A patch of protein covered in carboxylates is an awkward thing to grip. Acidic side chains are comfortable in water, and a binder that covers them has to make up for the water it displaces. The site here, on a heavy metal transporter from Leptotrichiaceae, mixes such residues with a tyrosine and a proline around a helix that runs into a loop.

The target sequence, possibly one domain of the transporter: MKKIVGIEGMSCSHCAKKVEDAFYELPETENVKVNLDDKNAEIEFSSDIDDKIISDLIKSAGYTVTCIKNA

The starting binder, a nanobody: EVQLVESGGGLVQTGGSLRLSCTASGSISSFLHMGWYRQVPGTQYELVAGIGRRGLLRYEDSVKGRFTISRDNAKNTLYLQMNSLKPEDTGMYYCAGLRRGGRGKSWGQGTQVTVSS

The predicted pose of the binder on its target:
Amino acid sequence: MKKIVGIEGMSCSHCAKKVEDAFYELPETENVKVNLDDKNAEIEFSSDIDDKIISDLIKSAGYTVTCIKNA
Amino acid sequence: EVQLVESGGGLVQTGGSLRLSCTASGSISSFLHMGWYRQVPGTQYELVAGIGRRGLLRYEDSVKGRFTISRDNAKNTLYLQMNSLKPEDTGMYYCAGLRRGGRGKSWGQGTQVTVSS
């Protein structure tokens, strides 16, 4: 299952790496693609995951989720 | 390629404990995350417990407070301590992990856990 997560605050490739690493802390994460120019990330999950868990995860990494949509 | 081998399953009475081990043929620090999954008869695989590279812990609600996942990087071993076991915990337990650049998760062969009433 794929989600597209809008993320504000990513200004460089180092920020993208931090976001990528944050998502990989979740055992449901199978793949992560961070798009700096589009200010989002595309995540493939092995099972459904609560959007609140995603929002809290990204906030703890120092960024803000702007939207979450199913692809 | 890293192989995962589970051990520690068996038959145990309700209320009993078991400790599952998952030994890797290579470094487990190369995994982005690892976890224990189970399949009970007539169900799909479900995550029982997971641990991220930096130590984020995730537990299925039904096992919280009873099961503990841990790892020992020096021994290349992932553990699942299962306490207060119930008949509904019966199933085949699998160790699995995702490595950067891998084609999906690496899976062990499974170890059977049977909890009698």

Every structure here is modeled, and every verdict on binding is a prediction drawn from the modeled interface, with nothing measured. Residues are numbered sequentially along each chain, not by an antibody scheme.

At the outset, the nanobody's CDR2 loop makes backbone hydrogen bonds to target Glu25, while CDR1 lies against target Tyr24, Leu26 and Pro27. Basic residues in CDR2 and CDR3 pair with the surrounding acids. Each round modifies the best design so far, the incumbent, and is judged against it.

## Round 1: All three loops

The binder gets arginine in place of Leu32, asparagine in place of both Gly52 and Leu56, and aspartate in place of Arg100. The set is computed to be strongly unfavorable.

No reliable pose emerges, so only the old contacts offer clues. The leucines rest on target Tyr24 and Glu25, and the original arginine pairs with target Glu20 and Asp21. Lost packing could matter, but the changes cannot be separated.

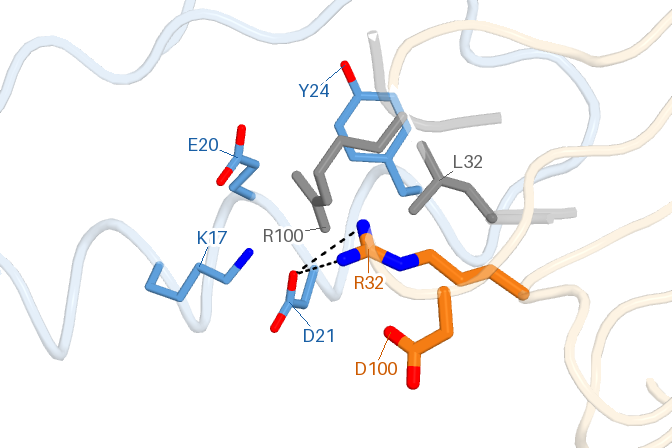
Arginine in place of Leu32 and aspartate in place of Arg100, with old side chains gray, new ones orange, and target Lys17, Glu20, Asp21 and Tyr24 blue. Dashes in these pictures mark polar contacts in a single prediction; the discussion ignores those that don't recur across predictions.

## Round 2: Positions 55 and 56

Histidine in place of Gly55, with arginine in place of Leu56, is computed to be highly unfavorable.

In the incumbent, the glycine grazes target Glu25, and the leucine holds it through packing and a backbone hydrogen bond. Positive charge looks sensible here, yet the variant cannot be placed with confidence. The larger side chains may distort the turn.

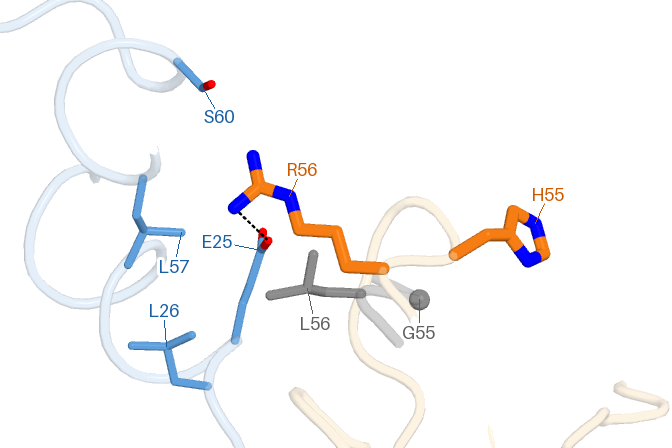
Arginine in place of Leu56 and histidine in place of Gly55, near target Glu25, Leu26 and Leu57.

## Round 3: Two glycines

With aspartate in place of Gly50 and tyrosine in place of Gly52, the computed result is very unfavorable.

These glycines lightly touch target Pro27 and Glu25, respectively. The variant's pose is uncertain, but a glycine with little contact can still occupy a spot too tight for a side chain.

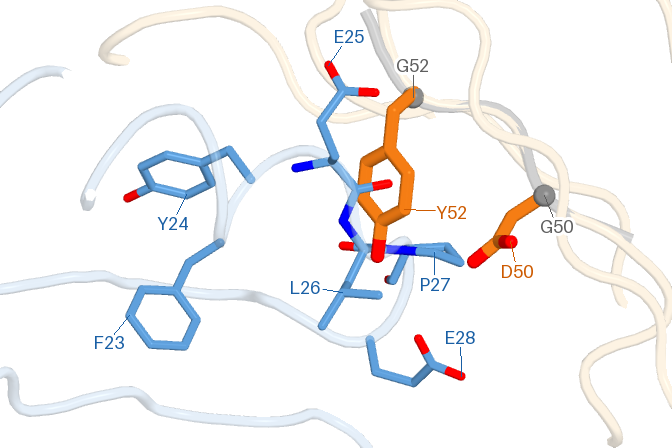
Tyrosine in place of Gly52 and aspartate in place of Gly50, overlaid on the incumbent's pose by target Phe23 through Glu28.

## Round 4: CDR2 and position 105

This round puts leucine in place of Gly52, isoleucine in place of Leu56, tryptophan in place of Arg58 and serine in place of Lys105. It is computed to be sharply unfavorable.

The old arginine and lysine form salt bridges with target Glu28 and Glu30, which neither replacement can do. That loss, or crowding at binder position 52, may be why no convincing complex appears.

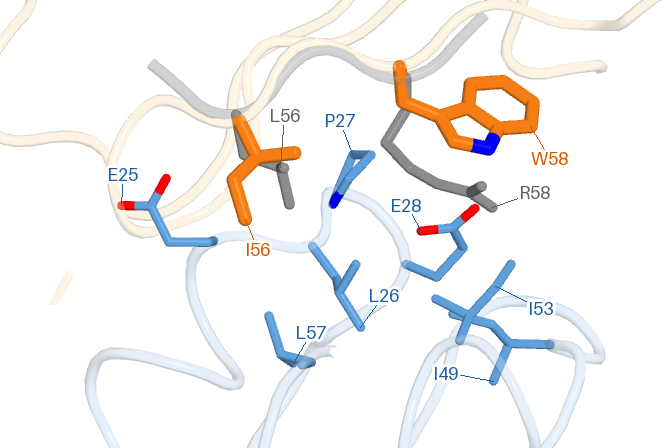
Tryptophan in place of Arg58 and isoleucine in place of Leu56, overlaid on the incumbent's pose near target Glu25, Pro27 and Glu28.

## Round 5: Two arginines

Glutamate in place of Arg54 and serine in place of Arg58 are together computed to be strongly unfavorable.

The changes remove salt bridges to target Asp21 and Glu28, along with packing on target Pro27. They also put an acid where it would face target Asp21 and Glu25. Repulsion is plausible, though there is no dependable pose to check.

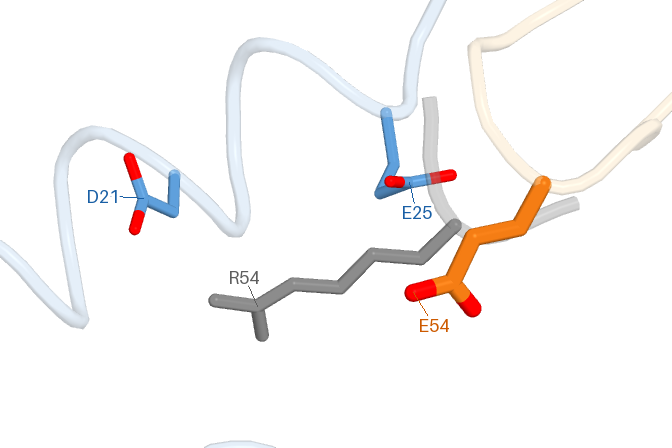
Glutamate in place of Arg54, with target Asp21 and Glu25.

## Round 6: Positions 56 and 100

Valine in place of Leu56, paired with lysine in place of Arg100, is computed to be unfavorable, by less than the earlier rounds.

The position facing target Glu25 stays hydrophobic, and the one facing target Glu20 and Asp21 stays positive. Even so, the pose becomes uncertain, which the old contacts do not explain.

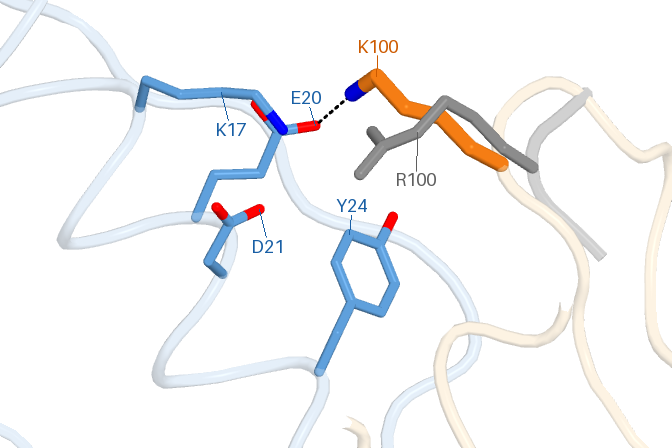
Lysine in place of Arg100, with target Lys17, Glu20, Asp21 and Tyr24.

## Round 7: Four basic residues

The variant has tyrosine in place of each of Arg54, Arg58 and Lys105, plus isoleucine in place of Arg100. Its computed effect is heavily unfavorable.

The salt bridges to target Glu20, Asp21, Glu28 and Glu30 all depend on these residues. Removing them together probably sacrifices too much charge complementarity, and the model settles on no clear arrangement.

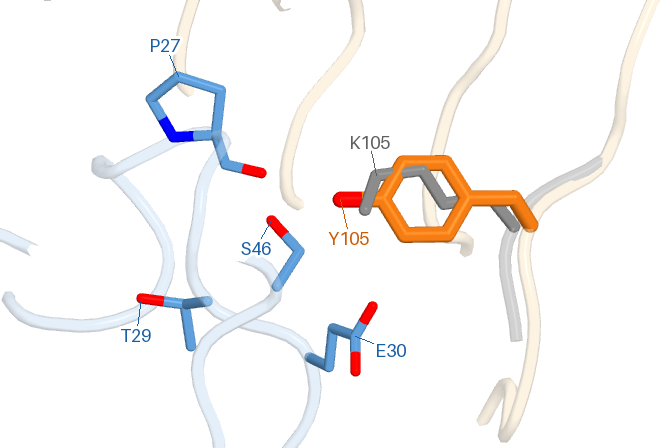
Tyrosine in place of Lys105, overlaid on the incumbent's pose by target Pro27, Glu30 and Ser46.

## Round 8: Positions 32 and 54

Histidine in place of Leu32, with leucine in place of Arg54, is computed to be favorable. This becomes the incumbent.

Binder His32 keeps the packing against target Tyr24 and adds a hydrogen bond to its backbone, something a leucine side chain cannot offer. Binder Leu54 gives up the salt bridge to target Asp21 but retains the packing and backbone hydrogen bond at target Glu25, to which the backbone of binder Gly55 now also bonds.

Elsewhere, binder Leu98 shifts from target Tyr24 to Pro27, and binder Arg100 settles against that tyrosine. Binder His33 loses its contacts with target Leu26 and Thr29. A better-seated CDR2 turn may outweigh the losses, though either change could be responsible.

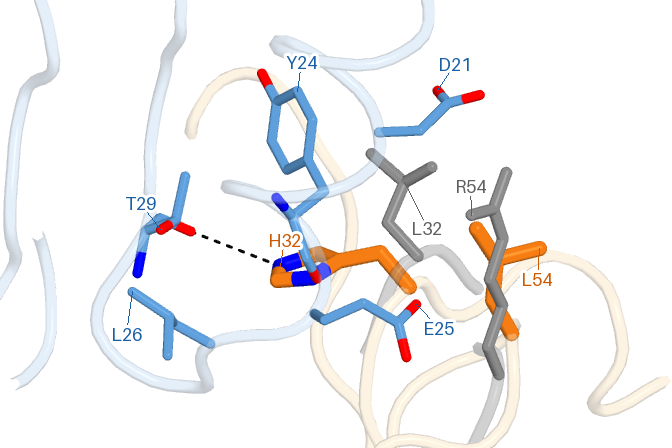
Leucine in place of Arg54 and histidine in place of Leu32, with target Asp21, Tyr24 and Glu25.

## Round 9: Positions 56 and 100 again

Next come alanine in place of Leu56 and glutamate in place of Arg100. The pair is computed to be favorable, and both are carried forward.

Alanine preserves the packing and backbone hydrogen bond at target Glu25. The new glutamate has no lasting target contact, so the arginine's salt bridges to target Glu20 and Asp21 go, as does its packing on target Tyr24. Binder Leu98 leaves target Pro27 for Tyr24 and Glu30, and binder His33 regains its bond to the target Thr29 backbone, while binder His32 loses its hydrogen bond.

The contacts do not clearly account for the gain, but they suggest that those salt bridges are dispensable.

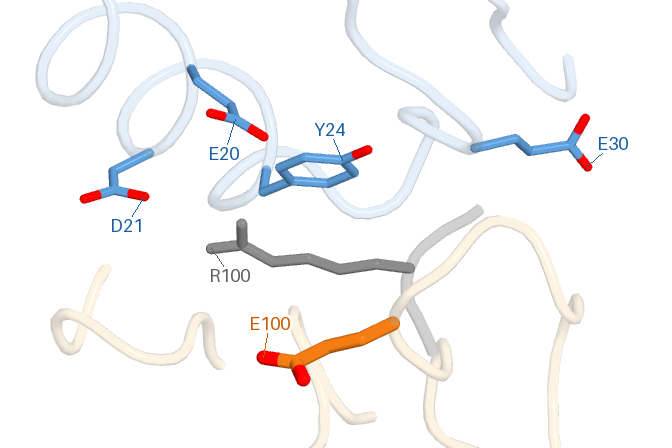
Glutamate in place of Arg100, with target Glu20, Asp21, Tyr24 and Glu30.

## Round 10: Positions 54 and 55

Placing glutamate in place of Leu54 and alanine in place of Gly55 is computed to be very unfavorable.

The incumbent's leucine now lies against target Asp21 and Glu25, where an acid would probably be repelled, as in round 5. Alanine may also resist the backbone shape that lets glycine bond to target Glu25. No trustworthy pose is available to test either idea.

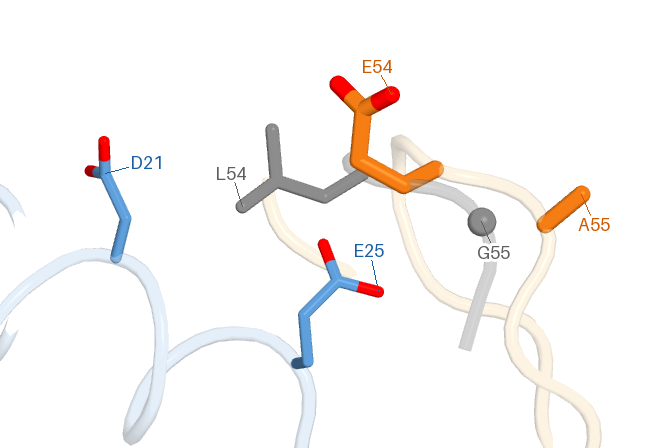
Glutamate in place of Leu54 and alanine in place of Gly55, beside target Asp21 and Glu25.

## Round 11: Across the interface

The binder takes serine in place of His32, isoleucine in place of Leu54, lysine in place of Arg58 and phenylalanine in place of Leu98. The combination is computed to be strongly unfavorable.

Binder His32 and Leu98 both touch target Tyr24, so shrinking one and enlarging the other may spoil the fit around the ring. Lysine keeps the charge facing target Glu28 but lacks arginine's flat guanidinium group. The variant's placement is unresolved.

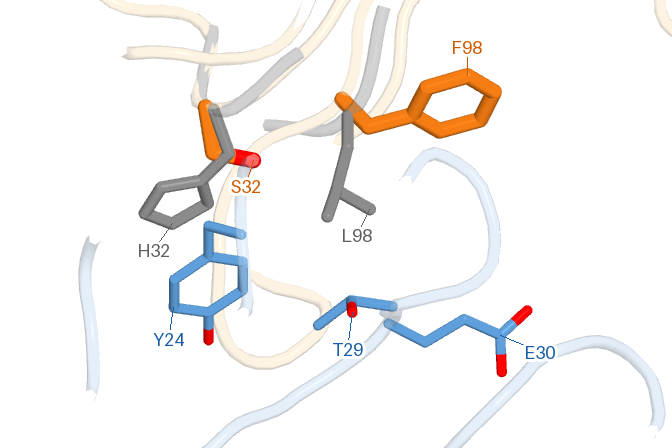
Phenylalanine in place of Leu98 and serine in place of His32, overlaid on the incumbent's pose by target Tyr24, Thr29 and Glu30.

## Round 12: Four rings

Here the changes are tryptophan in place of Gly52, tyrosine in place of both Leu54 and Arg58, and histidine in place of Leu98. They are computed to be unfavorable by a wide margin.

Aromatic rings offer more surface but need room, which may be scarce around target Glu25. The salt bridge to target Glu28 is also forfeited, and no credible pose results.

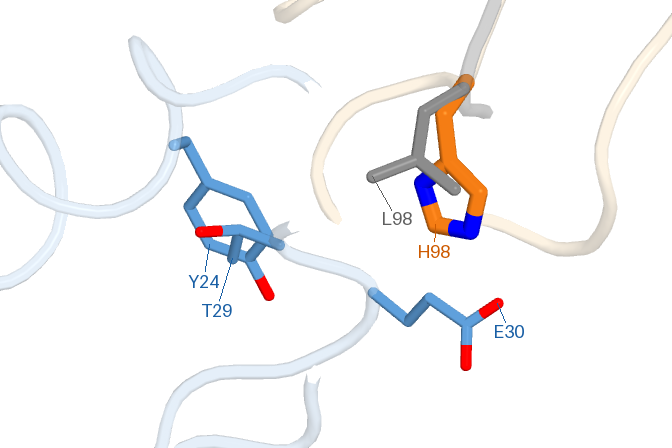
Histidine in place of Leu98, overlaid on the incumbent's pose near target Tyr24, Thr29 and Glu30.

## Round 13: Positions 33 and 58

Glutamine in place of His33 and histidine in place of Arg58 are computed to be highly unfavorable.

This time there is a pose to read. Glutamine reproduces the hydrogen bonds to the backbone of target Leu26 and Thr29 and the packing on Pro27. Binder His58 touches target Leu26 and Pro27 and bonds to the Glu25 backbone, but makes no salt bridge to target Glu28. That missing pair is the likeliest cost, although the glutamine may contribute.

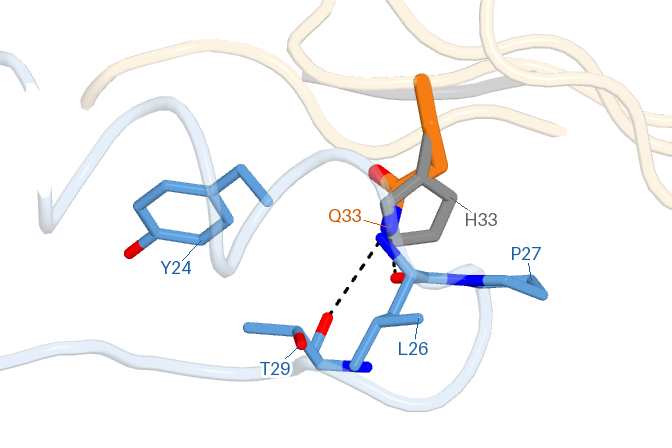
Glutamine in place of His33, with target Tyr24, Leu26, Pro27 and Thr29.

## Round 14: Positions 52 and 98

For serine in place of Gly52 and methionine in place of Leu98, the computed outcome is sharply unfavorable.

Even serine may be too large beside target Glu25, or flexible methionine may fit target Tyr24 and Glu30 less well than branched leucine. Without a reliable pose, both explanations stand.

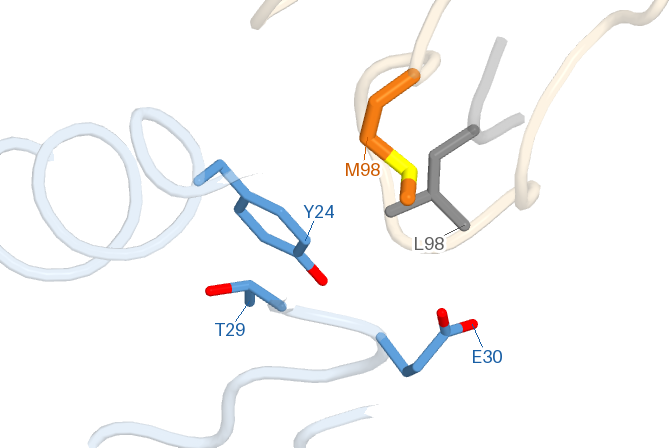
Methionine in place of Leu98, with target Tyr24, Thr29 and Glu30.

## Round 15: Positions 53 and 98

A design with glutamate in place of Arg53 and histidine in place of Leu98 is computed to be very unfavorable.

The arginine bonds to target Glu25 through its backbone, which glutamate could also do, but the charge reversal brings like charges close. Histidine meanwhile makes the contact with target Tyr24 more polar. These are inferences, since the modeled complex is uncertain.

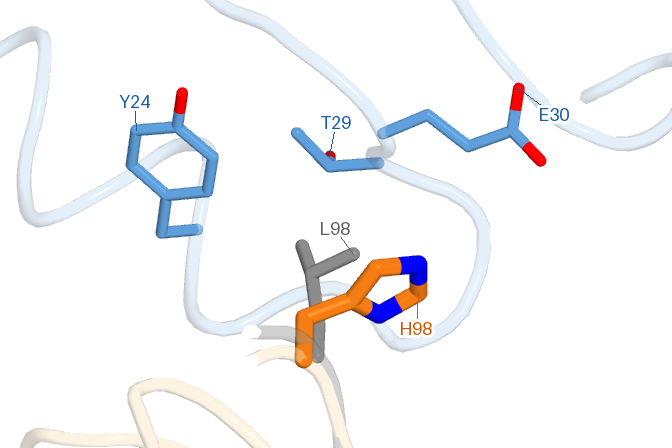
Histidine in place of Leu98, laid onto the incumbent's pose with target Tyr24, Thr29 and Glu30.

## Round 16: Position 56 and CDR3

The binder receives leucine in place of Ala56, glutamate in place of Gly102, histidine in place of Gly104 and arginine in place of Lys105. The set is computed to be favorable and is kept.

Leucine makes the same contacts with target Glu25 as alanine. The three CDR3 positions have little target contact before or after: the new glutamate and histidine graze target Glu30, and the arginine brushes target Pro27 and Ser46. The clearest gain is at unchanged binder Arg103, which now rests on target Asn31 and forms a salt bridge with target Glu44. Replacing its flanking glycines may steer it into position.

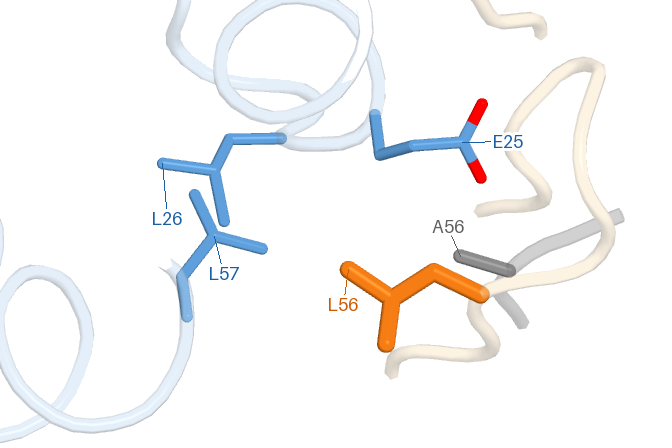
Leucine in place of Ala56, with target Glu25, Leu26 and Leu57.

## What this target wants

The best design overall is the one from round 16: EVQLVESGGGLVQTGGSLRLSCTASGSISSFHHMGWYRQVPGTQYELVAGIGRLGLLRYEDSVKGRFTISRDNAKNTLYLQMNSLKPEDTGMYYCAGLREGERHRSWGQGTQVTVSS

It differs from the start at His32, Leu54, Glu100, Glu102, His104 and Arg105. Its binding is computed to be far more favorable, and its interface is modeled with confidence.

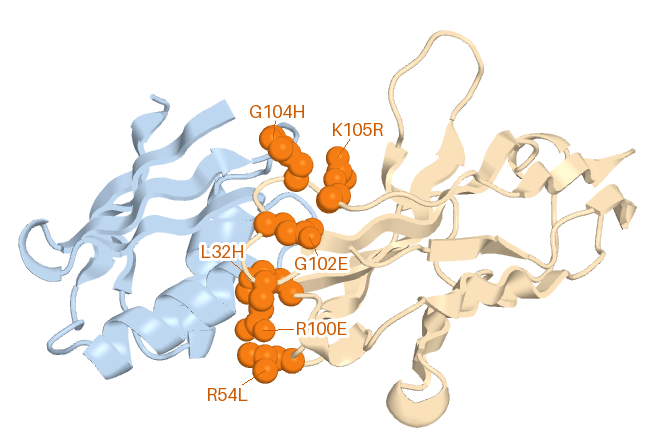
The final complex, with the target pale blue, the binder pale orange and side chains that differ from the start as orange spheres.

No change is tested alone, so the lessons rest on patterns. The predictions favor a CDR2 turn whose backbone, from binder position 53 through 56, hydrogen-bonds to target Glu25. That turn does best with glycine at 52 and 55, arginine at 53, leucine at 54, and leucine or alanine at 56.

Around it, they favor binder His32 and Leu98 against target Tyr24, binder His33 bonding to the backbone of target Leu26 and Thr29, and binder Leu47 on target Pro27. Positive charge appears useful at particular spots: binder Arg58 opposite target Glu28, and binder Arg103 opposite target Glu44. The starting salt bridges from binder positions 54 and 100 can be spared.

The predictions argue against acids at binder positions 53 and 54, side chains at 52 or 55, replacing Arg58 or Leu98, and stripping away the salt bridges all at once.